User: How does this minibinder sit on its target, an ABM domain-containing protein from Bacteroidota?

Target: MLRIVKLTFQEDKLEDFLTFFDTINTRVAGFEGCNGMKLLQDIHQPHVVFTYSDWDDEAALNNYRYSELFKGVWSTIKPWFGAKAEAWSVDTYFNGFPQP

Starting design: SEEKKIKLIKQSKEVLKKVEEVIEKNKGKPPSEYNMAQAIKYEDELIELFKEYLEPKDDGKWLDIIMAAENLKELREYIKELIEWAKSQ

Backbone model:
């Protein structure tokens, strides 16, 4: 199951976010039931970012969202937002990426 | 369970009362960092209620809803929606 989150930061808070993210990125990506995560930036508006993560199932994602790790992440970054966060939990209908 | 539903409603009403009291105390003040900090505080209280009293199938929806609040007035309205939803279950 994939989780897509769109975060829009105030432009003068982007570097604060990136610096903070570097301190927690591997702990989130290695959380139990997480199969990996990418942080993506819009190429024209780099203060618009996305987390793209793979989870075993919705329960695994919710275990993370109830964790002290997530609580600390959210409380830290939410004051830096310049727009509402948006999120989707999605299934893959078609995967056209080459496989190794 | 019916017990978890009753407790969710009761304790969400207590959080709603606290949020309404803070909104009233700050009536006429400009939006500020206190409004976001207070919203995060009461979101954290609601998240603990969800962990304790929500069924797993409903967790993701309500986490997404309450965490989208940008201020206490939005959070107030989302808590009201939660209470009405819980009563209908």
């Amino acid at each position: 199951m994939l989780r897509i989150v769109k975060l829009t930061f105030q432009e003068d808070k982007l570097e604060d976010f990136l610096t903070f993210f570097d301190t927690i990125n591997t702990r989130v990506a290695g959380f139990e039931g997480c199969n990996g995560m990418k942080l993506l930036q819009d190429i024209h508006q780099p203060h618009v970012v996305f987390t793209y993560s793979d989870w075993d199932d919705e329960a695994a994602l919710n275990n993370y969202r109830y964790s002290e790790l997530f609580k600390g992440v959210w409380s830290t970054i939410k004051p830096w937002f310049g727009a509402k966060a948006e999120a989707w939990s999605v299934d893959t209908y078609f995967n056209g990426f080459p496989q190794p | 369970s019916e017990e978890k539903k009753i407790k969710l409603i009761k304790q969400s009403k207590e959080v709603l009362k606290k949020v309404e009291e803070v909104i009233e105390k700050n009536k006429g003040k400009p939006p500020s960092e206190y409004n976001m900090a207070q919203a995060i505080k009461y979101e954290d209280e609601l998240i603990e209620l969800f962990k304790e009293y929500l069924e797993p199938k409903d967790d993701g929806k309500w986490l997404d809803i309450i965490m989208a609040a940008e201020n206490l007035k939005e959070l107030r309205e989302y808590i009201k929606e939660l209470i009405e939803w819980a009563k209908s279950q």

Model: It rests mainly on its second and third helices. Binder Ile47, Phe50, Lys51, Asp59 and Leu63 gather around target Tyr66, while binder Met67 meets target Phe70 and Trp74. Binder Met36 and Ile40 cover target Lys78 and Pro79, and binder Asp64 forms salt bridges with target Arg3 and Arg65. These structures and all changes in binding are predictions, not measurements.

User: With that as the parent sequence, what do Glu48Asp and Glu70Trp do?

Model: Computed binding goes up, and this mutant becomes the parent sequence. Glu48 has no stable contact, whereas the shorter Asp48 forms a salt bridge with target Lys71. Trp70 gives up glutamate's salt bridge and hydrogen bond to target Lys84 but spreads its ring along the loop from Phe81 to Lys84. Either mutation could supply the gain.

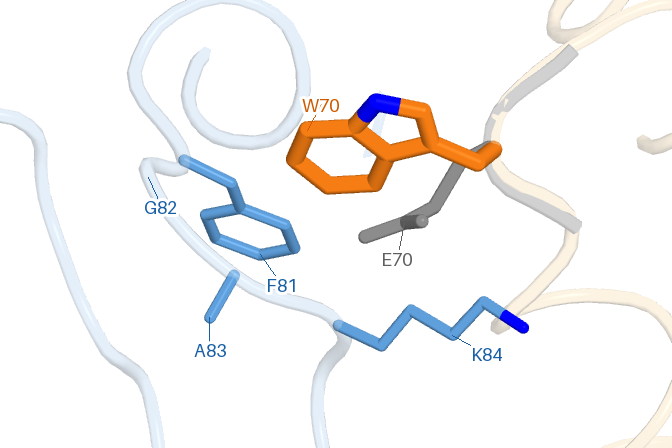
Glu70Trp beside target Phe81, Gly82, Ala83 and Lys84, with the old side chain gray, the new one orange and target residues blue. Dashes in these pictures mark polar contacts in a single prediction; a bond that most other predictions lack is treated as absent in the text.

User: What about Asp44Asn with Lys61Arg?

Model: The prediction is about level, so the parent sequence stays. Asn44 keeps aspartate's contact with target Lys71 and adds a hydrogen bond to Ser75, without evident benefit. Neither residue at binder position 61 steadily engages the target.

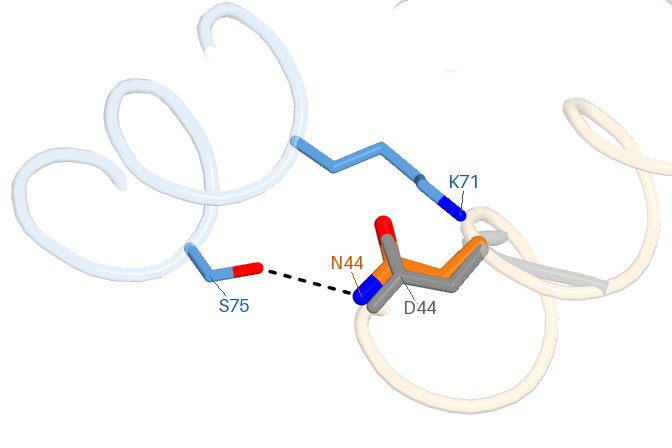
Asp44Asn with target Lys71 and Ser75.

User: And Pro56His with Leu63Glu?

Model: This mutant is far less likely to bind, by the model, and cannot be placed reliably. Pro56 has no lasting contact, but Leu63 lies against target Arg65 and Tyr66. A charge may be costly in that packed spot, though histidine could also contribute.

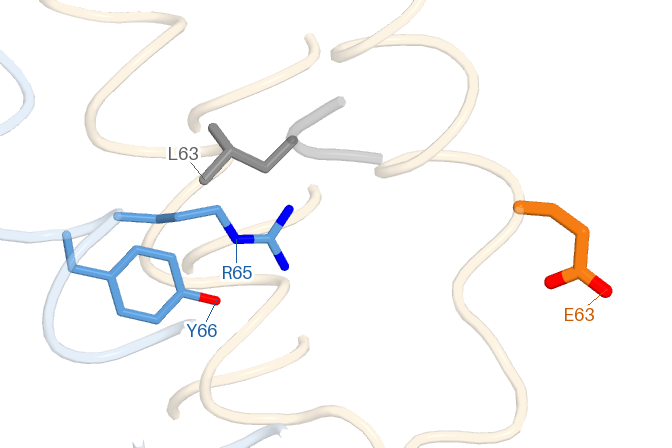
Leu63Glu laid onto the parent's pose, near target Arg65 and Tyr66.

User: How does Phe50Tyr fare?

Model: It comes out far behind in the prediction, with no dependable docking arrangement. Phe50 presses against target Tyr66. Tyrosine adds only a hydroxyl, which may lack room or a hydrogen-bond partner there.

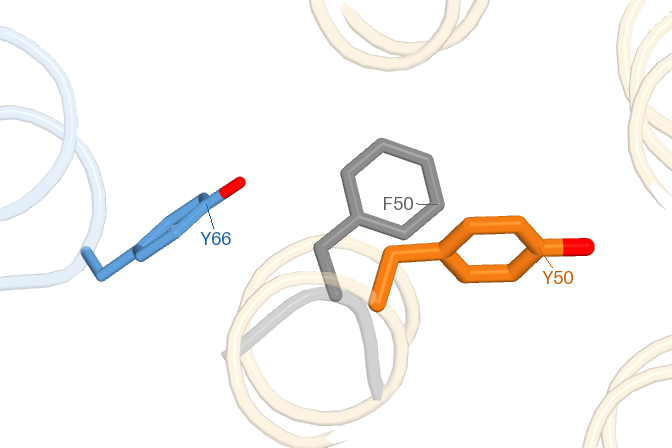
Phe50Tyr laid onto the parent's pose, beside target Tyr66.

User: What happens with Lys51Met and Ala68Val?

Model: Computed binding drops sharply, and the binder's placement becomes uncertain. In the parent sequence, Lys51 leans on target Tyr66 and Ala68 just grazes target Lys84. The lost charge or valine's poorer fit to a helix might matter, but the contacts do not settle it.

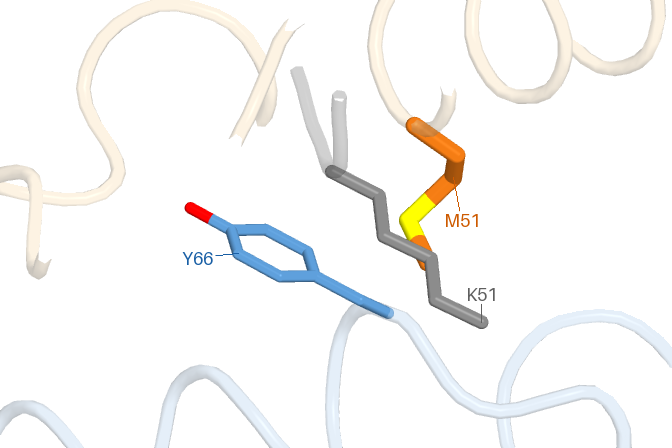
Lys51Met with target Tyr66.

User: And Asp44Leu alone?

Model: It is superior by the score and is carried forward. Like aspartate, Leu44 touches target Lys71, and its nonpolar surface plausibly suits lysine's hydrocarbon stem better. Elsewhere, binder Glu43 gains a hydrogen bond to target Trp74, and binder Leu63 reaches target Asn62.

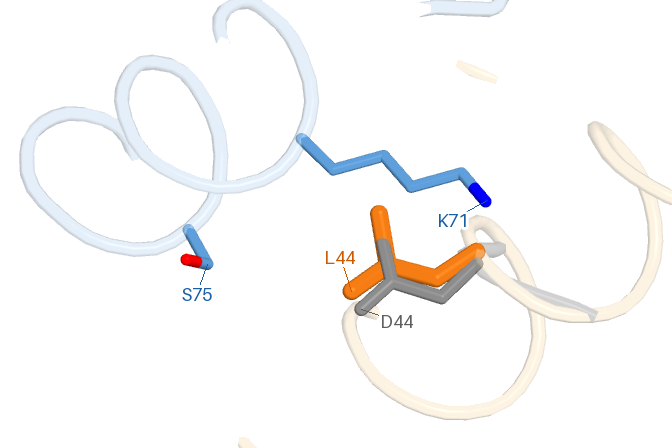
Asp44Leu with target Lys71 and Ser75.

User: What do Asp48Ile and Leu63Tyr do?

Model: The mutant is far inferior by the score. Ile48 only brushes target Lys71, losing the salt bridge. Tyr63 keeps contact with target Tyr66 but trades leucine's packing against Asn62 and Arg65 for a hydrogen bond to the Arg65 backbone. Binder Asp59 also loses hold of target Tyr66, so the cost may be shared.

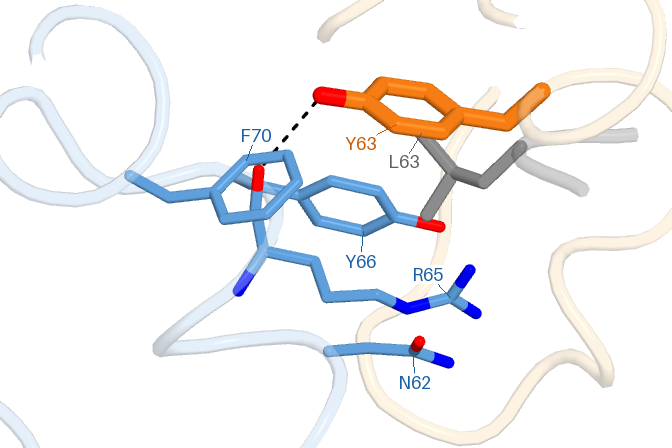
Leu63Tyr among target Asn62, Arg65, Tyr66 and Phe70.

User: How about Lys51Leu with Asp64Gln?

Model: Computed binding goes down steeply. Leu51 preserves the contact with target Tyr66. Gln64 replaces the salt bridges to target Arg3 and Arg65 with hydrogen bonds to Arg3 and the Ala87 backbone. Lost charge pairing is a likely cause, though it is not isolated.

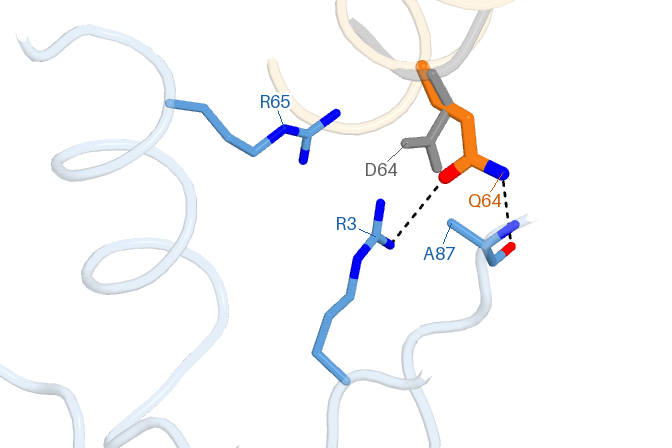
Asp64Gln with target Arg3, Arg65 and Ala87.

User: And Ala39Leu with Glu43Gln?

Model: This pair comes out ahead in the prediction and joins the parent sequence. Leu39 skims target Lys78, where alanine has no steady contact. Gln43 loses the salt bridge to target Lys78 but keeps the hydrogen bond to Trp74 and now nestles against it. Binder Met67 also loses a backbone hydrogen bond to target Lys78. Improved packing may outweigh these losses, but neither mutation can take sole credit.

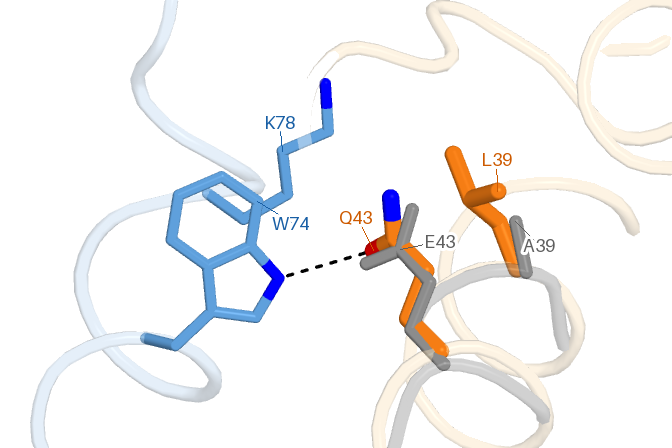
Glu43Gln and Ala39Leu with target Trp74 and Lys78.

User: What comes of Leu63Trp and Asp64Tyr?

Model: By the model, binding is much less likely. Trp63 retains leucine's partners, adding target Phe70 and a hydrogen bond to the Arg65 backbone. Tyr64 exchanges the arginine salt bridges for a hydrogen bond to the backbone of target Ala85. Binder Gln43, Ile47 and Asp59 all lose contacts, suggesting that the large rings disturb the fit.

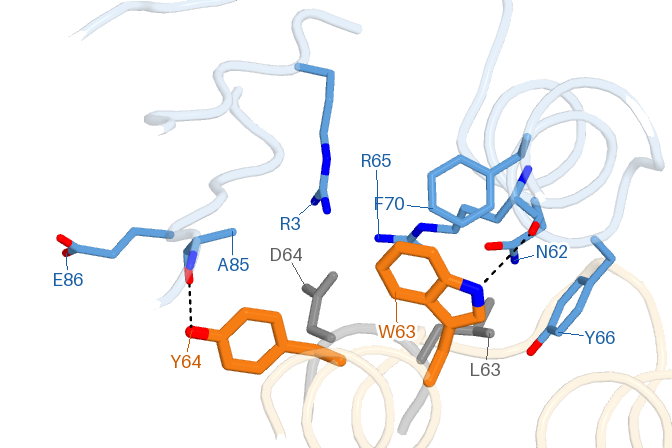
Leu63Trp and Asp64Tyr with target Arg3, Arg65, Tyr66, Phe70 and Ala85.

User: What about Ile47Gln with Asp64Gln?

Model: The mutant falls far behind in the prediction, without a trustworthy pose. Ile47 normally sits against target Tyr66 and Phe70, rings that probably prefer a nonpolar neighbor. Gln64 again removes the charge facing the target's arginines, so both mutations may hurt.

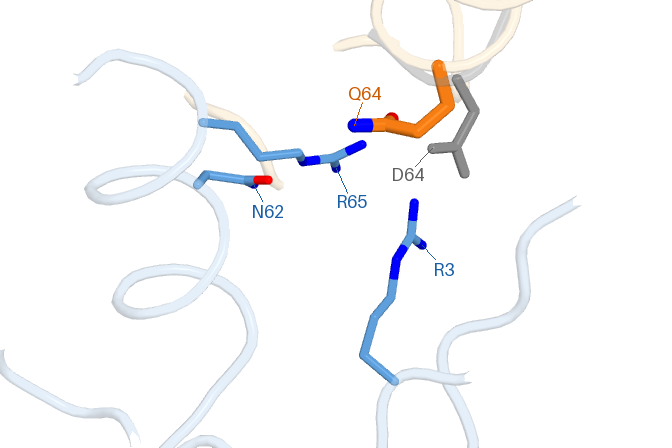
Asp64Gln laid onto the parent's pose, near target Arg3, Asn62 and Arg65.

User: How does Leu44Tyr do?

Model: By the score, it is greatly inferior. Tyr44 keeps leucine's contact with target Lys71 and extends to Trp74. However, binder Gln43 loses its grip on that tryptophan, and binder Ile47 leaves target Phe70. The ring appears to displace useful neighbors.

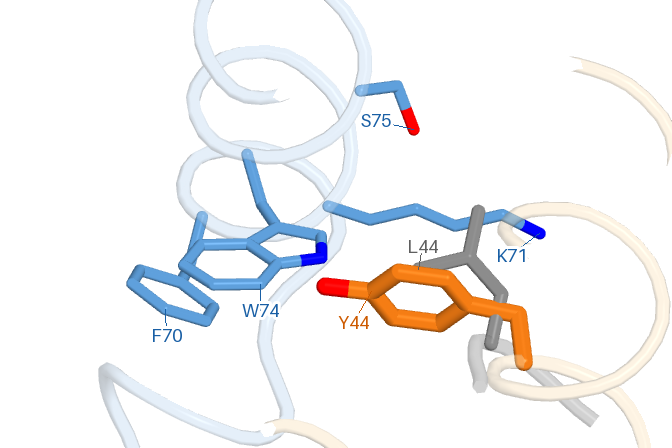
Leu44Tyr with target Phe70, Lys71, Trp74 and Ser75.

User: And Leu44Asn with Asp64Trp?

Model: Computed binding goes far down. Asn44 still meets target Lys71, while Trp64 abandons the salt bridges to lie against target Trp74 and Ala85 through Ala87. Other contacts shift, with binder Gln43 parting from target Trp74. The added packing seemingly cannot replace what is lost.

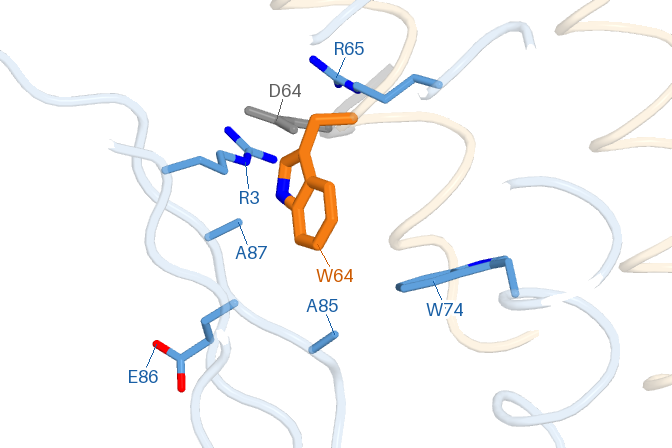
Asp64Trp with target Arg3, Arg65, Trp74, Ala85, Glu86 and Ala87.

User: What does Leu63His do alone?

Model: The model makes it far less likely to bind. His63 stays against target Arg65 and Tyr66, adding Phe70 and a hydrogen bond to the Arg65 backbone, while binder Asp59 loses packing with target Asn62. These contacts hardly explain so large a drop; leucine's nonpolar shape may simply fit better.

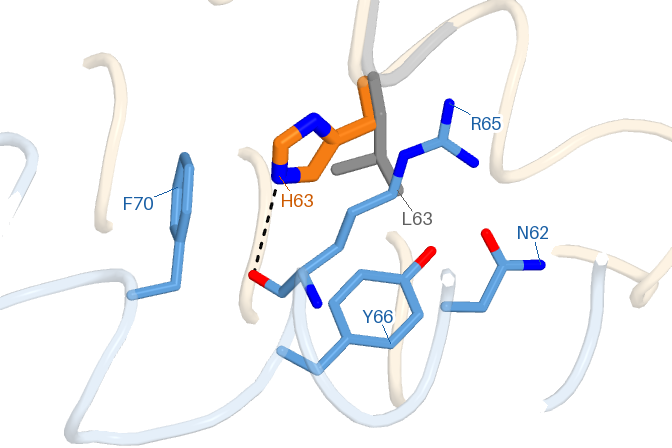
Leu63His among target Asn62, Arg65, Tyr66 and Phe70.

User: How about Met36Trp and Met67Ile?

Model: They come out behind in the prediction. Each keeps methionine's partners: target Lys78 and Pro79 for Trp36, target Phe70 and Trp74 for Ile67. Binder Gln43 loses its packing against target Trp74. Flexible methionine may adapt better at either site.

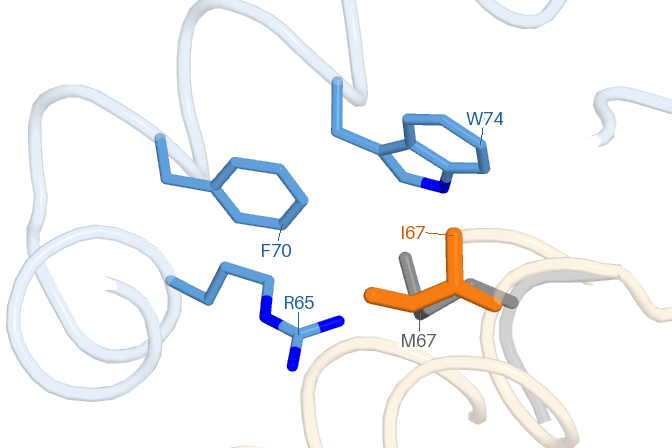
Met67Ile with target Arg65, Phe70 and Trp74.

User: And Ile47Phe?

Model: That mutant is inferior by the score, by a wide margin. Phe47 retains target Tyr66 and Phe70 and adds Lys71. Binder Lys51 gains a salt bridge to target Glu68, but binder Asp48 now sits near that same negative charge, and binder Gln43 disengages from target Trp74. The extra bulk probably shifts the interface.

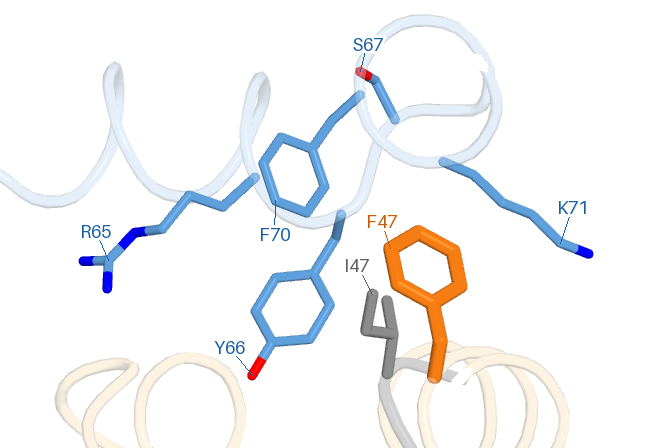
Ile47Phe with target Arg65, Tyr66, Ser67, Phe70 and Lys71.

User: What happens with Ile40Ala and Leu44Trp?

Model: Computed binding falls heavily, and no reliable complex emerges. Alanine removes most of a side chain that touches target Ser75, Lys78 and Pro79, while tryptophan adds bulk where leucine meets target Lys71. A gap, crowding or both could be responsible.

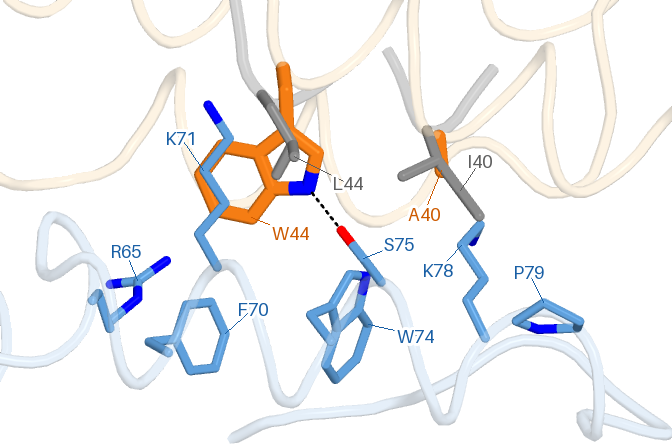
Leu44Trp and Ile40Ala with target Lys71, Trp74, Ser75, Lys78 and Pro79.

User: Which design is best overall?

Model: The one carrying Ala39Leu, Glu43Gln, Asp44Leu, Glu48Asp and Glu70Trp, which comes out far ahead of the start in the prediction and has a confidently modelled interface.

Its sequence: SEEKKIKLIKQSKEVLKKVEEVIEKNKGKPPSEYNMAQLIKYQLELIDLFKEYLEPKDDGKWLDIIMAAWNLKELREYIKELIEWAKSQ

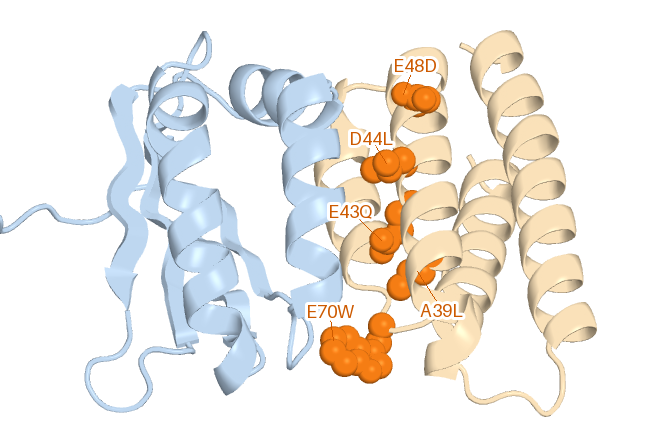
The final complex, with the target pale blue, the binder pale orange and side chains that differ from the start as orange spheres.

User: So what does this target want from a binder?

Model: The predictions favor closely fitted nonpolar side chains against target Tyr66, Phe70 and Trp74, supplied by binder Ile47, Phe50, Leu63 and Met67. Binder Lys51 and Asp59 also flank Tyr66, and binder Met36 and Ile40 cover target Lys78 and Pro79.

Around this center, they favor a negative charge at binder position 64 for target Arg3 and Arg65, and a medium-sized nonpolar residue at 44 against target Lys71. The best design also pairs its Asp48 with target Lys71, its neutral Gln43 with target Trp74, its Trp70 with the target's Phe81 loop and its Glu74 with target Lys84, though none of these is tested alone.

They argue against aromatic rings at binder positions 44, 47 and 63, a hydroxyl on Phe50, and probably any loss of charge at 64. Extra contacts alone are a poor guide, since several mutants gain them while predicted binding falls.